Target, the acyl-coenzyme A thioesterase THEM4 from Actinomycetes (possibly a single domain of it): MAEHTFDNRHIGAPGITHGGAVATVIDDLYGFLLCLVGTPAVTRQLTVDYRAPVLIGVPYRMEARVTNQEGRKLFLAASLTDRDGSLVGTSTAVFLTVGVDHFTRGTQ

Starting nanobody: EVQLVESGGGLVQPGRSLTLSCAASGFPVSDYPMGWYRQAPGKQRELVAAIFRIFTYYADSVKGRFTISRDNAKNSIYLQMNSLRPEDTALYYCAAFLGGGLQNYWGQGTQVTVSS

The predicted pose of the binder on its target:
Amino acid sequence: MAEHTFDNRHIGAPGITHGGAVATVIDDLYGFLLCLVGTPAVTRQLTVDYRAPVLIGVPYRMEARVTNQEGRKLFLAASLTDRDGSLVGTSTAVFLTVGVDHFTRGTQ
Amino acid sequence: EVQLVESGGGLVQPGRSLTLSCAASGFPVSDYPMGWYRQAPGKQRELVAAIFRIFTYYADSVKGRFTISRDNAKNSIYLQMNSLRPEDTALYYCAAFLGGGLQNYWGQGTQVTVSS
């Protein structure tokens, strides 16, 4: 979906991106996805699993998708991989839809 | 009042370039997802490119040829269209997604025609 390189403003340890900065970028990616698919929603829960250090100055591939919907709850997942395809982190999230979108209310 | 005003459309020969501009008022372009959509006669409106914070998106049909950009000081977004093809002929719209997508705004559109 997107490529992102973290810079020195978000250092958690020497050469390593602060975990909170990684989470912020993942949450922004979720919001962007939901906006593009026409499903306005707000973050209810965000979980990030840090599997390897996220290095400053290194590009990473980020992907997100909607995995399920239960009423107003949208379940999302994301992955963060290095250029070799190795998994560096994962995330899951719950978003709550806001308002009624005619596109999503055709059948129940 | 939120307004989006597109400009820069026109008639061009295949292989040439155009830059579309979208001037926004009533909100800062830096804070909200924005995009370029197009609609050709008899077809559904389709997303061409979008920008939000550090993220950009491009439809496969334009990837490598089109570039979206943002100028926060001018409160505008742009679409640089290179290597134009007849299939790019469409009415191009600027869109902004406020309120988490609950308050969506569209410009009037600017026509791009690619023809010999």

The site is largely helical, formed by the target's Val25, Asp28, Leu29, Phe32, Cys35 and Leu36, with Ala2 and His4 on a strand and Pro40 and Val98 in loops. The nanobody's CDR2 covers most of the helical surface, CDR1 meets Cys35, and CDR3 reaches Cys35 and the loops. Residues are numbered sequentially along each chain, without an antibody scheme. All structures and outcomes here are computed predictions, plausible but untested by experiment.

The first mutant, F52K, is expected to be a weaker binder than the start. In CDR2, Phe52 rests against the target's Phe32. Lysine keeps that contact and adds a salt bridge to Asp28, but the binder's Pro33 loses Cys35 and its Tyr57 loses Leu36. The charge pair apparently cannot repay the lost packing.

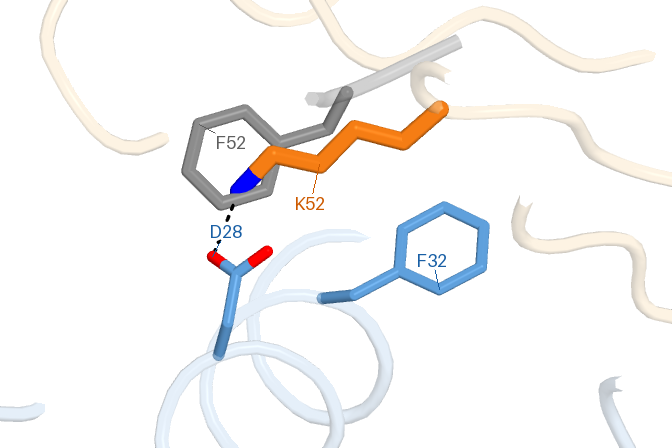
F52K beside target Asp28 and Phe32, with the old side chain gray, the new one orange and target residues blue. Only one of the repeated predictions is pictured each time, with dashes for its possible hydrogen bonds; some don't hold up in repeat predictions, and the text doesn't count them.

With I54Y, also in CDR2, the modelled interaction is about unchanged. Isoleucine contacts the target's His4, and the larger tyrosine reaches Val25 as well, without evident benefit. The start remains the working design.

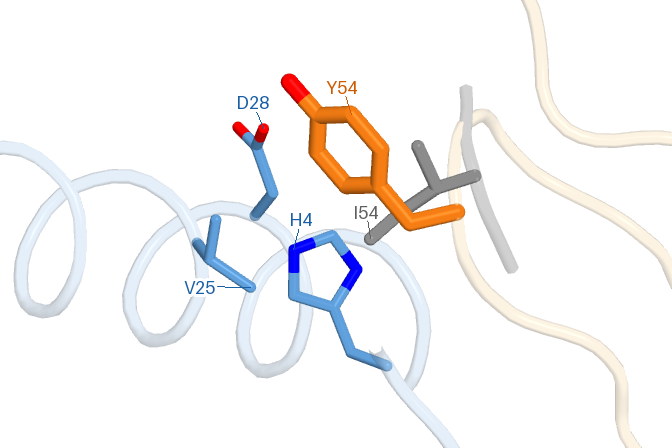
I54Y with target His4, Val25 and Asp28.

The CDR2 pair R53V and F55Y is predicted to destabilize the complex. Arg53 forms a salt bridge with the target's Asp28, while Phe55 lies among its Ala2, Val25, Asp28, Leu29 and Phe32. The mutant cannot be placed reliably. Removing the charge or adding a hydroxyl in mostly nonpolar surroundings could each be responsible.

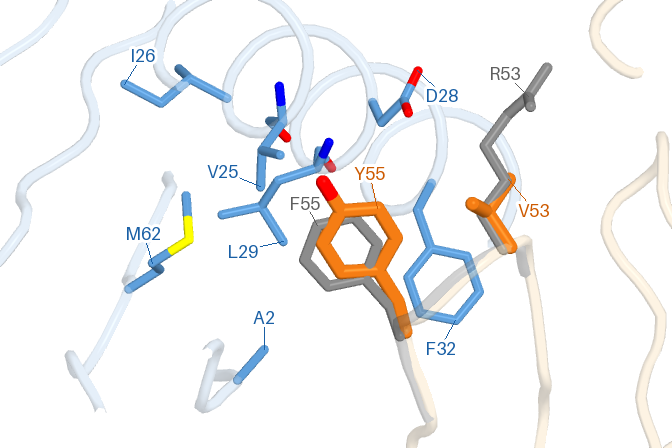
R53V and F55Y laid onto the earlier pose, near target Val25, Asp28, Leu29 and Phe32.

P33V, in CDR1, is expected to give a stronger binder. Proline contacts only the target's Cys35, whereas valine meets both Cys35 and Phe32, and the nanobody shifts on the site. A small branched hydrophobe seems to suit this surface, though replacing proline may also relax the loop. The working design now carries P33V.

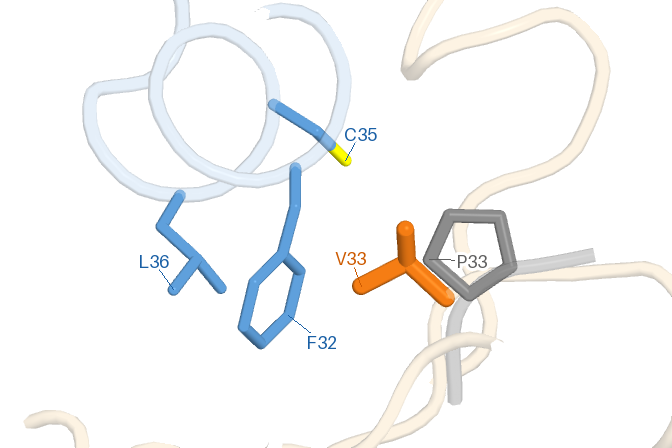
P33V with target Phe32, Cys35 and Leu36.

With R53Y, the modelled interaction gets much weaker. Arginine both lies against the target's Asp28 and pairs with its charge, while neutral tyrosine hardly reaches it. This single edit suggests that the salt bridge matters and that aromatic bulk is no substitute.

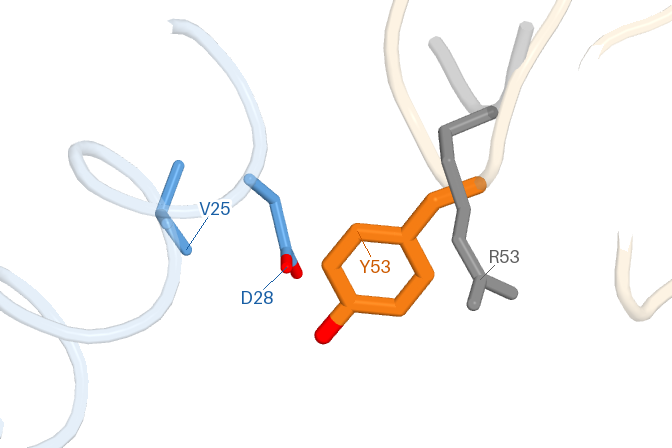
R53Y with target Val25 and Asp28.

The mutant combining V33L in CDR1 with N104Q in CDR3 is far inferior by the score. Val33 sits against the target's Phe32 and Cys35, while Asn104 only grazes its Thr104. No dependable pose emerges for the mutant. Leucine may be too large for the space valine fills, but neither edit is tested alone.

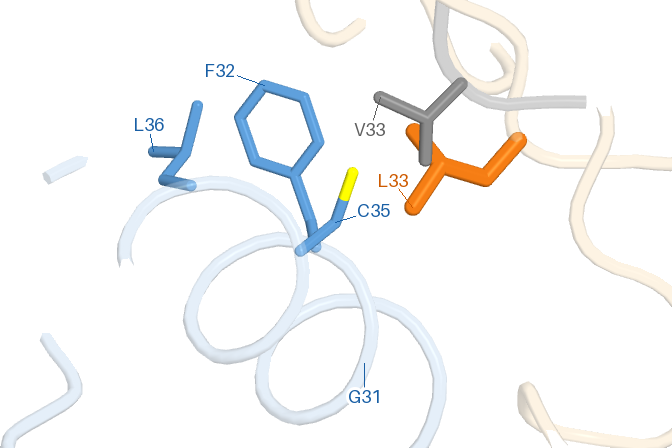
V33L with target Gly31, Phe32, Cys35 and Leu36.

Together, F52S and N104S are predicted to destabilize the complex greatly. In the working design, Phe52 contacts the target's Asp28 and Phe32. Serine retains only Phe32, although the binder's Ile54 picks up Asp28. Ser104 stays marginal, brushing the target's Phe103, Thr104 and Gly106. Losing the aromatic ring is a plausible cause, but the two effects cannot be separated.

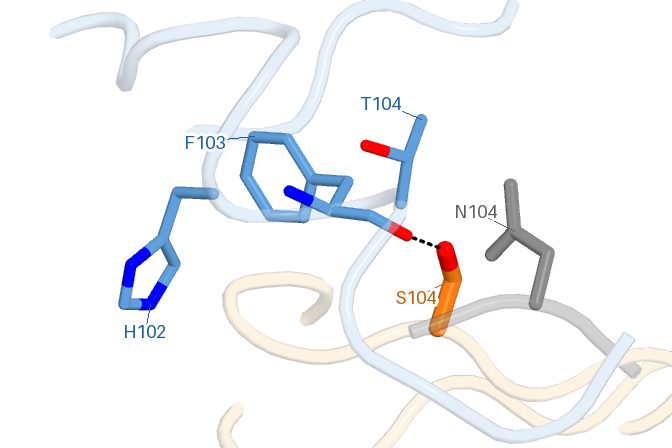
N104S with target His102, Phe103 and Thr104.

A mutant with I51L in CDR2 and Y105E in CDR3 is expected to be a weaker binder. Either residue at 51 only skims the target's Phe32, and neither residue at 105 holds a lasting contact. The binder's Ala50 does lose the contact it now has with Leu36, so the cost may be indirect.

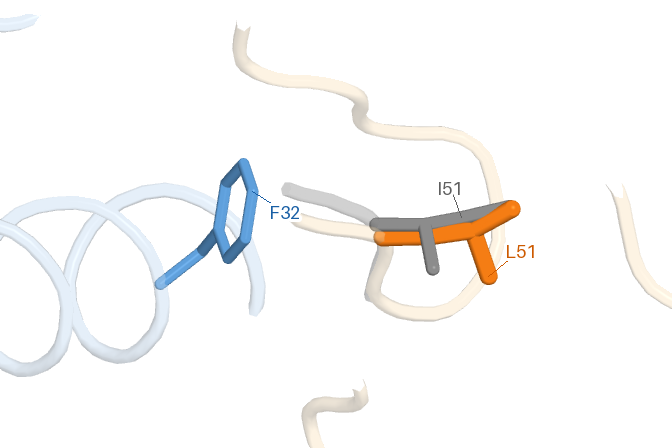
I51L with target Phe32.

G101M, in CDR3, makes the modelled interaction weaker. Glycine lightly touches the target's Cys35 and Pro40. Methionine settles against Cys35, but the binder's Leu102 loses Pro40 and its Ala50 loses Leu36. The new side chain seems to gain its contact at the expense of others.

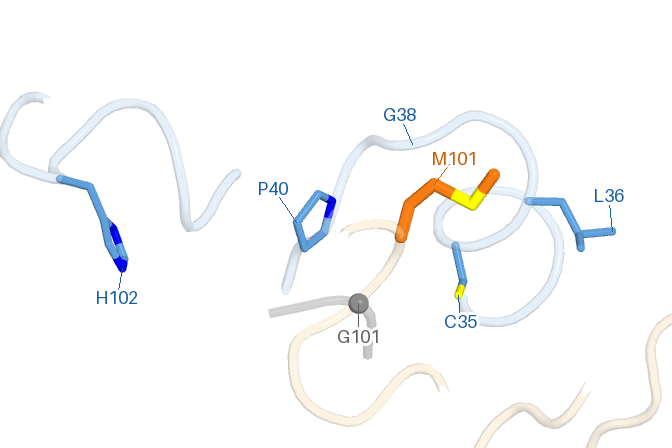
G101M with target Cys35, Leu36 and Pro40.

The Y105L mutant is inferior by the score. Neither tyrosine nor leucine steadily engages the target, yet the nanobody moves, separating its Ala50 from Leu36 and its Leu102 from Pro40 and Val98. Tyr105 may support the shape of CDR3, which would also fit the mutant containing Y105E.

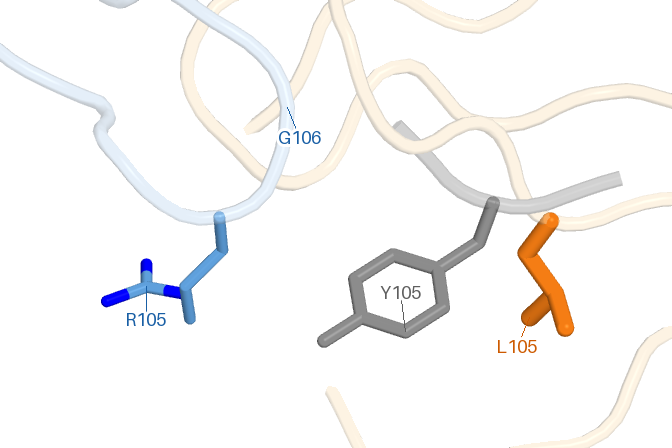
Y105L with target Arg105 and Gly106.

The pair Y32N in CDR1 and Y57D in CDR2 is predicted to stabilize the complex. Binder position 32 has no persistent target contact before or after, and Asp57 lies against the target's Phe32 and Leu36 just as Tyr57 does. The contacts do not explain the gain, and neither edit can take the credit alone. Both join P33V in the working design.

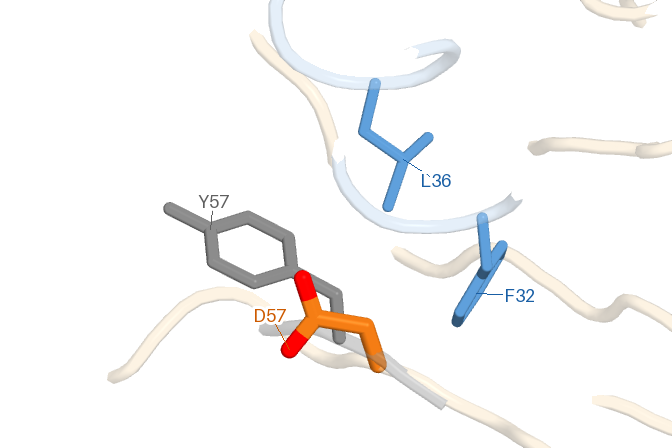
Y57D with target Phe32 and Leu36.

With F97V and G101M, both in CDR3, the modelled interaction gets much weaker. Valine preserves Phe97's contact with the target's Cys35, but methionine finds no steady partner where glycine brushes Cys35 and Pro40. The pose changes, and the binder's Phe55 loses Val25 and Met62. A disturbance in CDR3 thus appears to spread to CDR2.

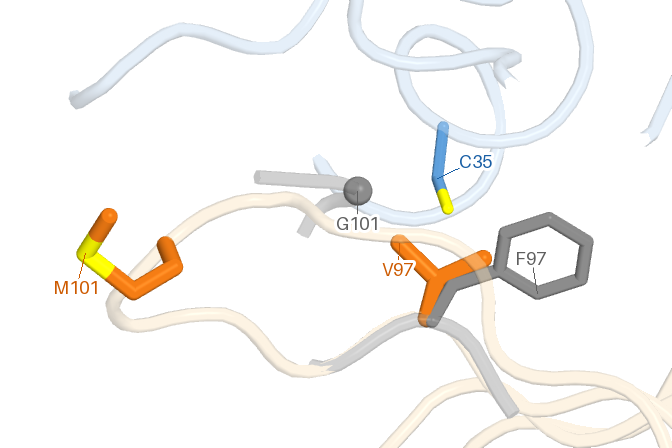
F97V and G101M near target Cys35, with the old binder laid onto the new pose.

I54H is about level with the working design by the score and is not kept. Ile54 by now contacts the target's His4 and Val25, and histidine retains only His4. Together with I54Y, this suggests that reaching Val25 from here matters little.

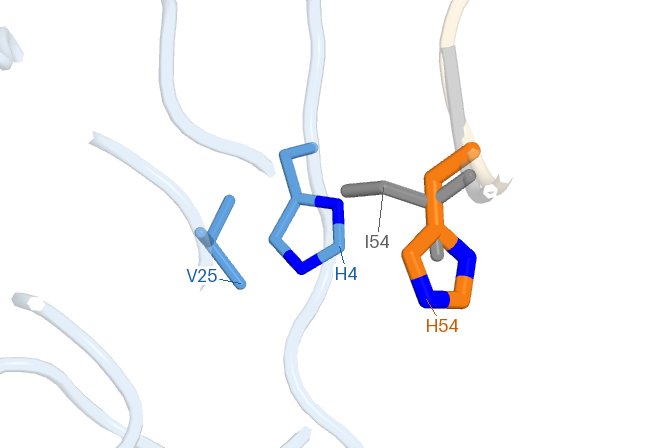
I54H with target His4 and Val25.

The G101L mutant is expected to be a much weaker binder. Leucine presses on the target's Pro40, which glycine only grazes, while the neighbouring Leu102 loses its own contact with that proline. The two leucines may be competing for the same surface.

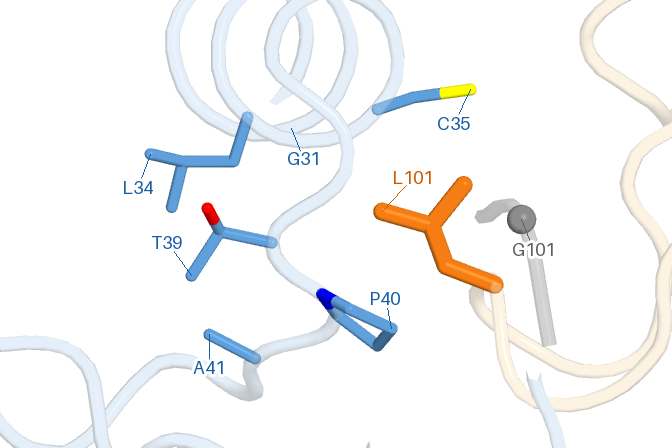
G101L with target Cys35, Thr39 and Pro40.

T56Q, in CDR2, leaves the modelled interaction essentially as it is. Threonine skims the target's Phe32, and the longer glutamine also skims its Met1. Such glancing contacts probably contribute little, and the working design keeps threonine.

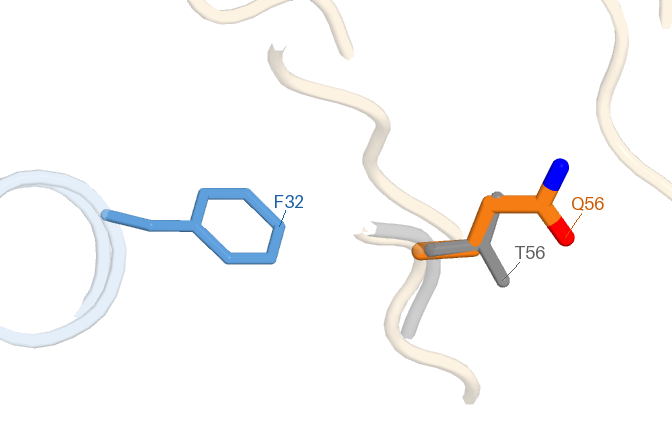
T56Q with target Phe32.

G101M alone, now on the design carrying Y32N and Y57D, is predicted to destabilize the complex severely. In place of glycine's light touch, methionine lies against the target's Cys35, Gly38 and Pro40. However, the nanobody shifts, and its Ala50 loses Leu36, Phe55 loses Met62 and Leu102 loses Pro40. Again, bulk here seems to disrupt the wider fit.

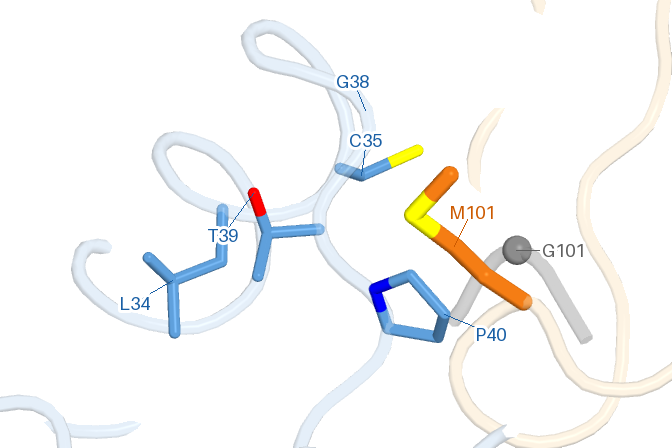
G101M with target Cys35, Gly38 and Pro40.

The CDR2 mutant with A50V and F55N is far inferior by the score. Ala50 fits against the target's Phe32 and Leu36, and Phe55 spans its Ala2, Val25, Asp28, Leu29, Phe32 and Met62. The mutant's placement is too uncertain to interpret. Valine may crowd a tight spot, and small, polar asparagine is probably a poor replacement for the ring.

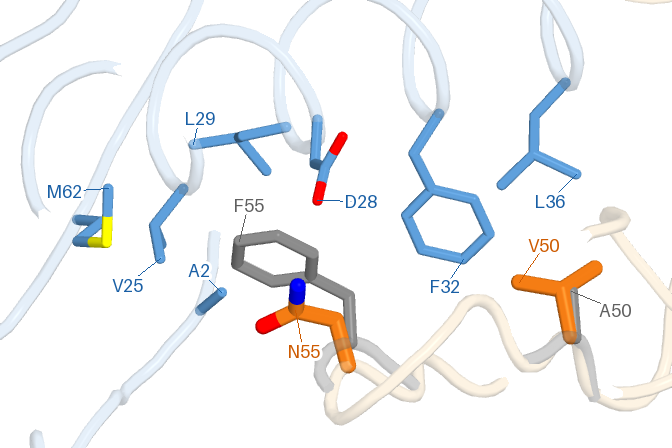
A50V and F55N laid onto the earlier pose, near target Val25, Leu29, Phe32, Leu36 and Met62.

The best design of the series carries Y32N, P33V and Y57D. It is far superior to the start by the score, and its interface is predicted with moderate confidence.

Its sequence: EVQLVESGGGLVQPGRSLTLSCAASGFPVSDNVMGWYRQAPGKQRELVAAIFRIFTDYADSVKGRFTISRDNAKNSIYLQMNSLRPEDTALYYCAAFLGGGLQNYWGQGTQVTVSS

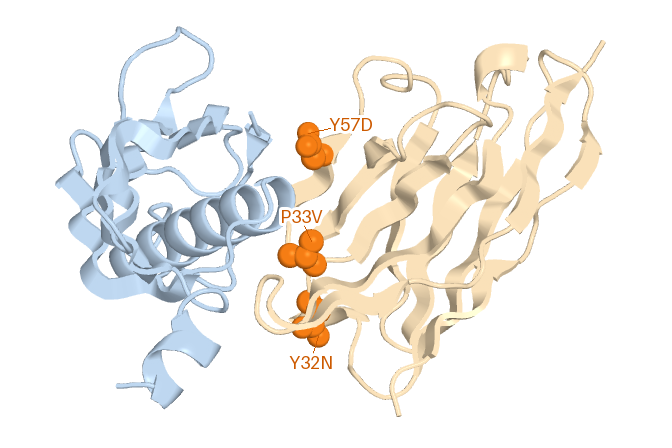
The final complex, with the target pale blue, the binder pale orange and side chains that differ from the start as orange spheres.

Against this target, the predictions favor a binder that covers the nonpolar helical surface around Phe32, Cys35 and Leu36 while offering Asp28 a positive charge. On the nanobody, Arg53 supplies that charge. Phe52 and Phe55 provide aromatic packing, with small hydrophobes, Val33 and Ala50, alongside. In CDR3, hydrophobic Phe97 covers the target's Cys35, and Leu102 meets its Pro40, Val98 and Gly99. The case for Ala50, Phe55 and Phe97 rests on contacts and paired edits, and that for Leu102 on contacts alone. Asn32 and Asp57 are favored as a pair, while binder positions 54 and 56 tolerate the changes tried.

The predictions argue against removing the charge at binder position 53, replacing the ring at 52, putting a bulky side chain in place of Gly101, or treating Tyr105 as dispensable. They also disfavor gaining a local contact at the cost of packing elsewhere in the interface.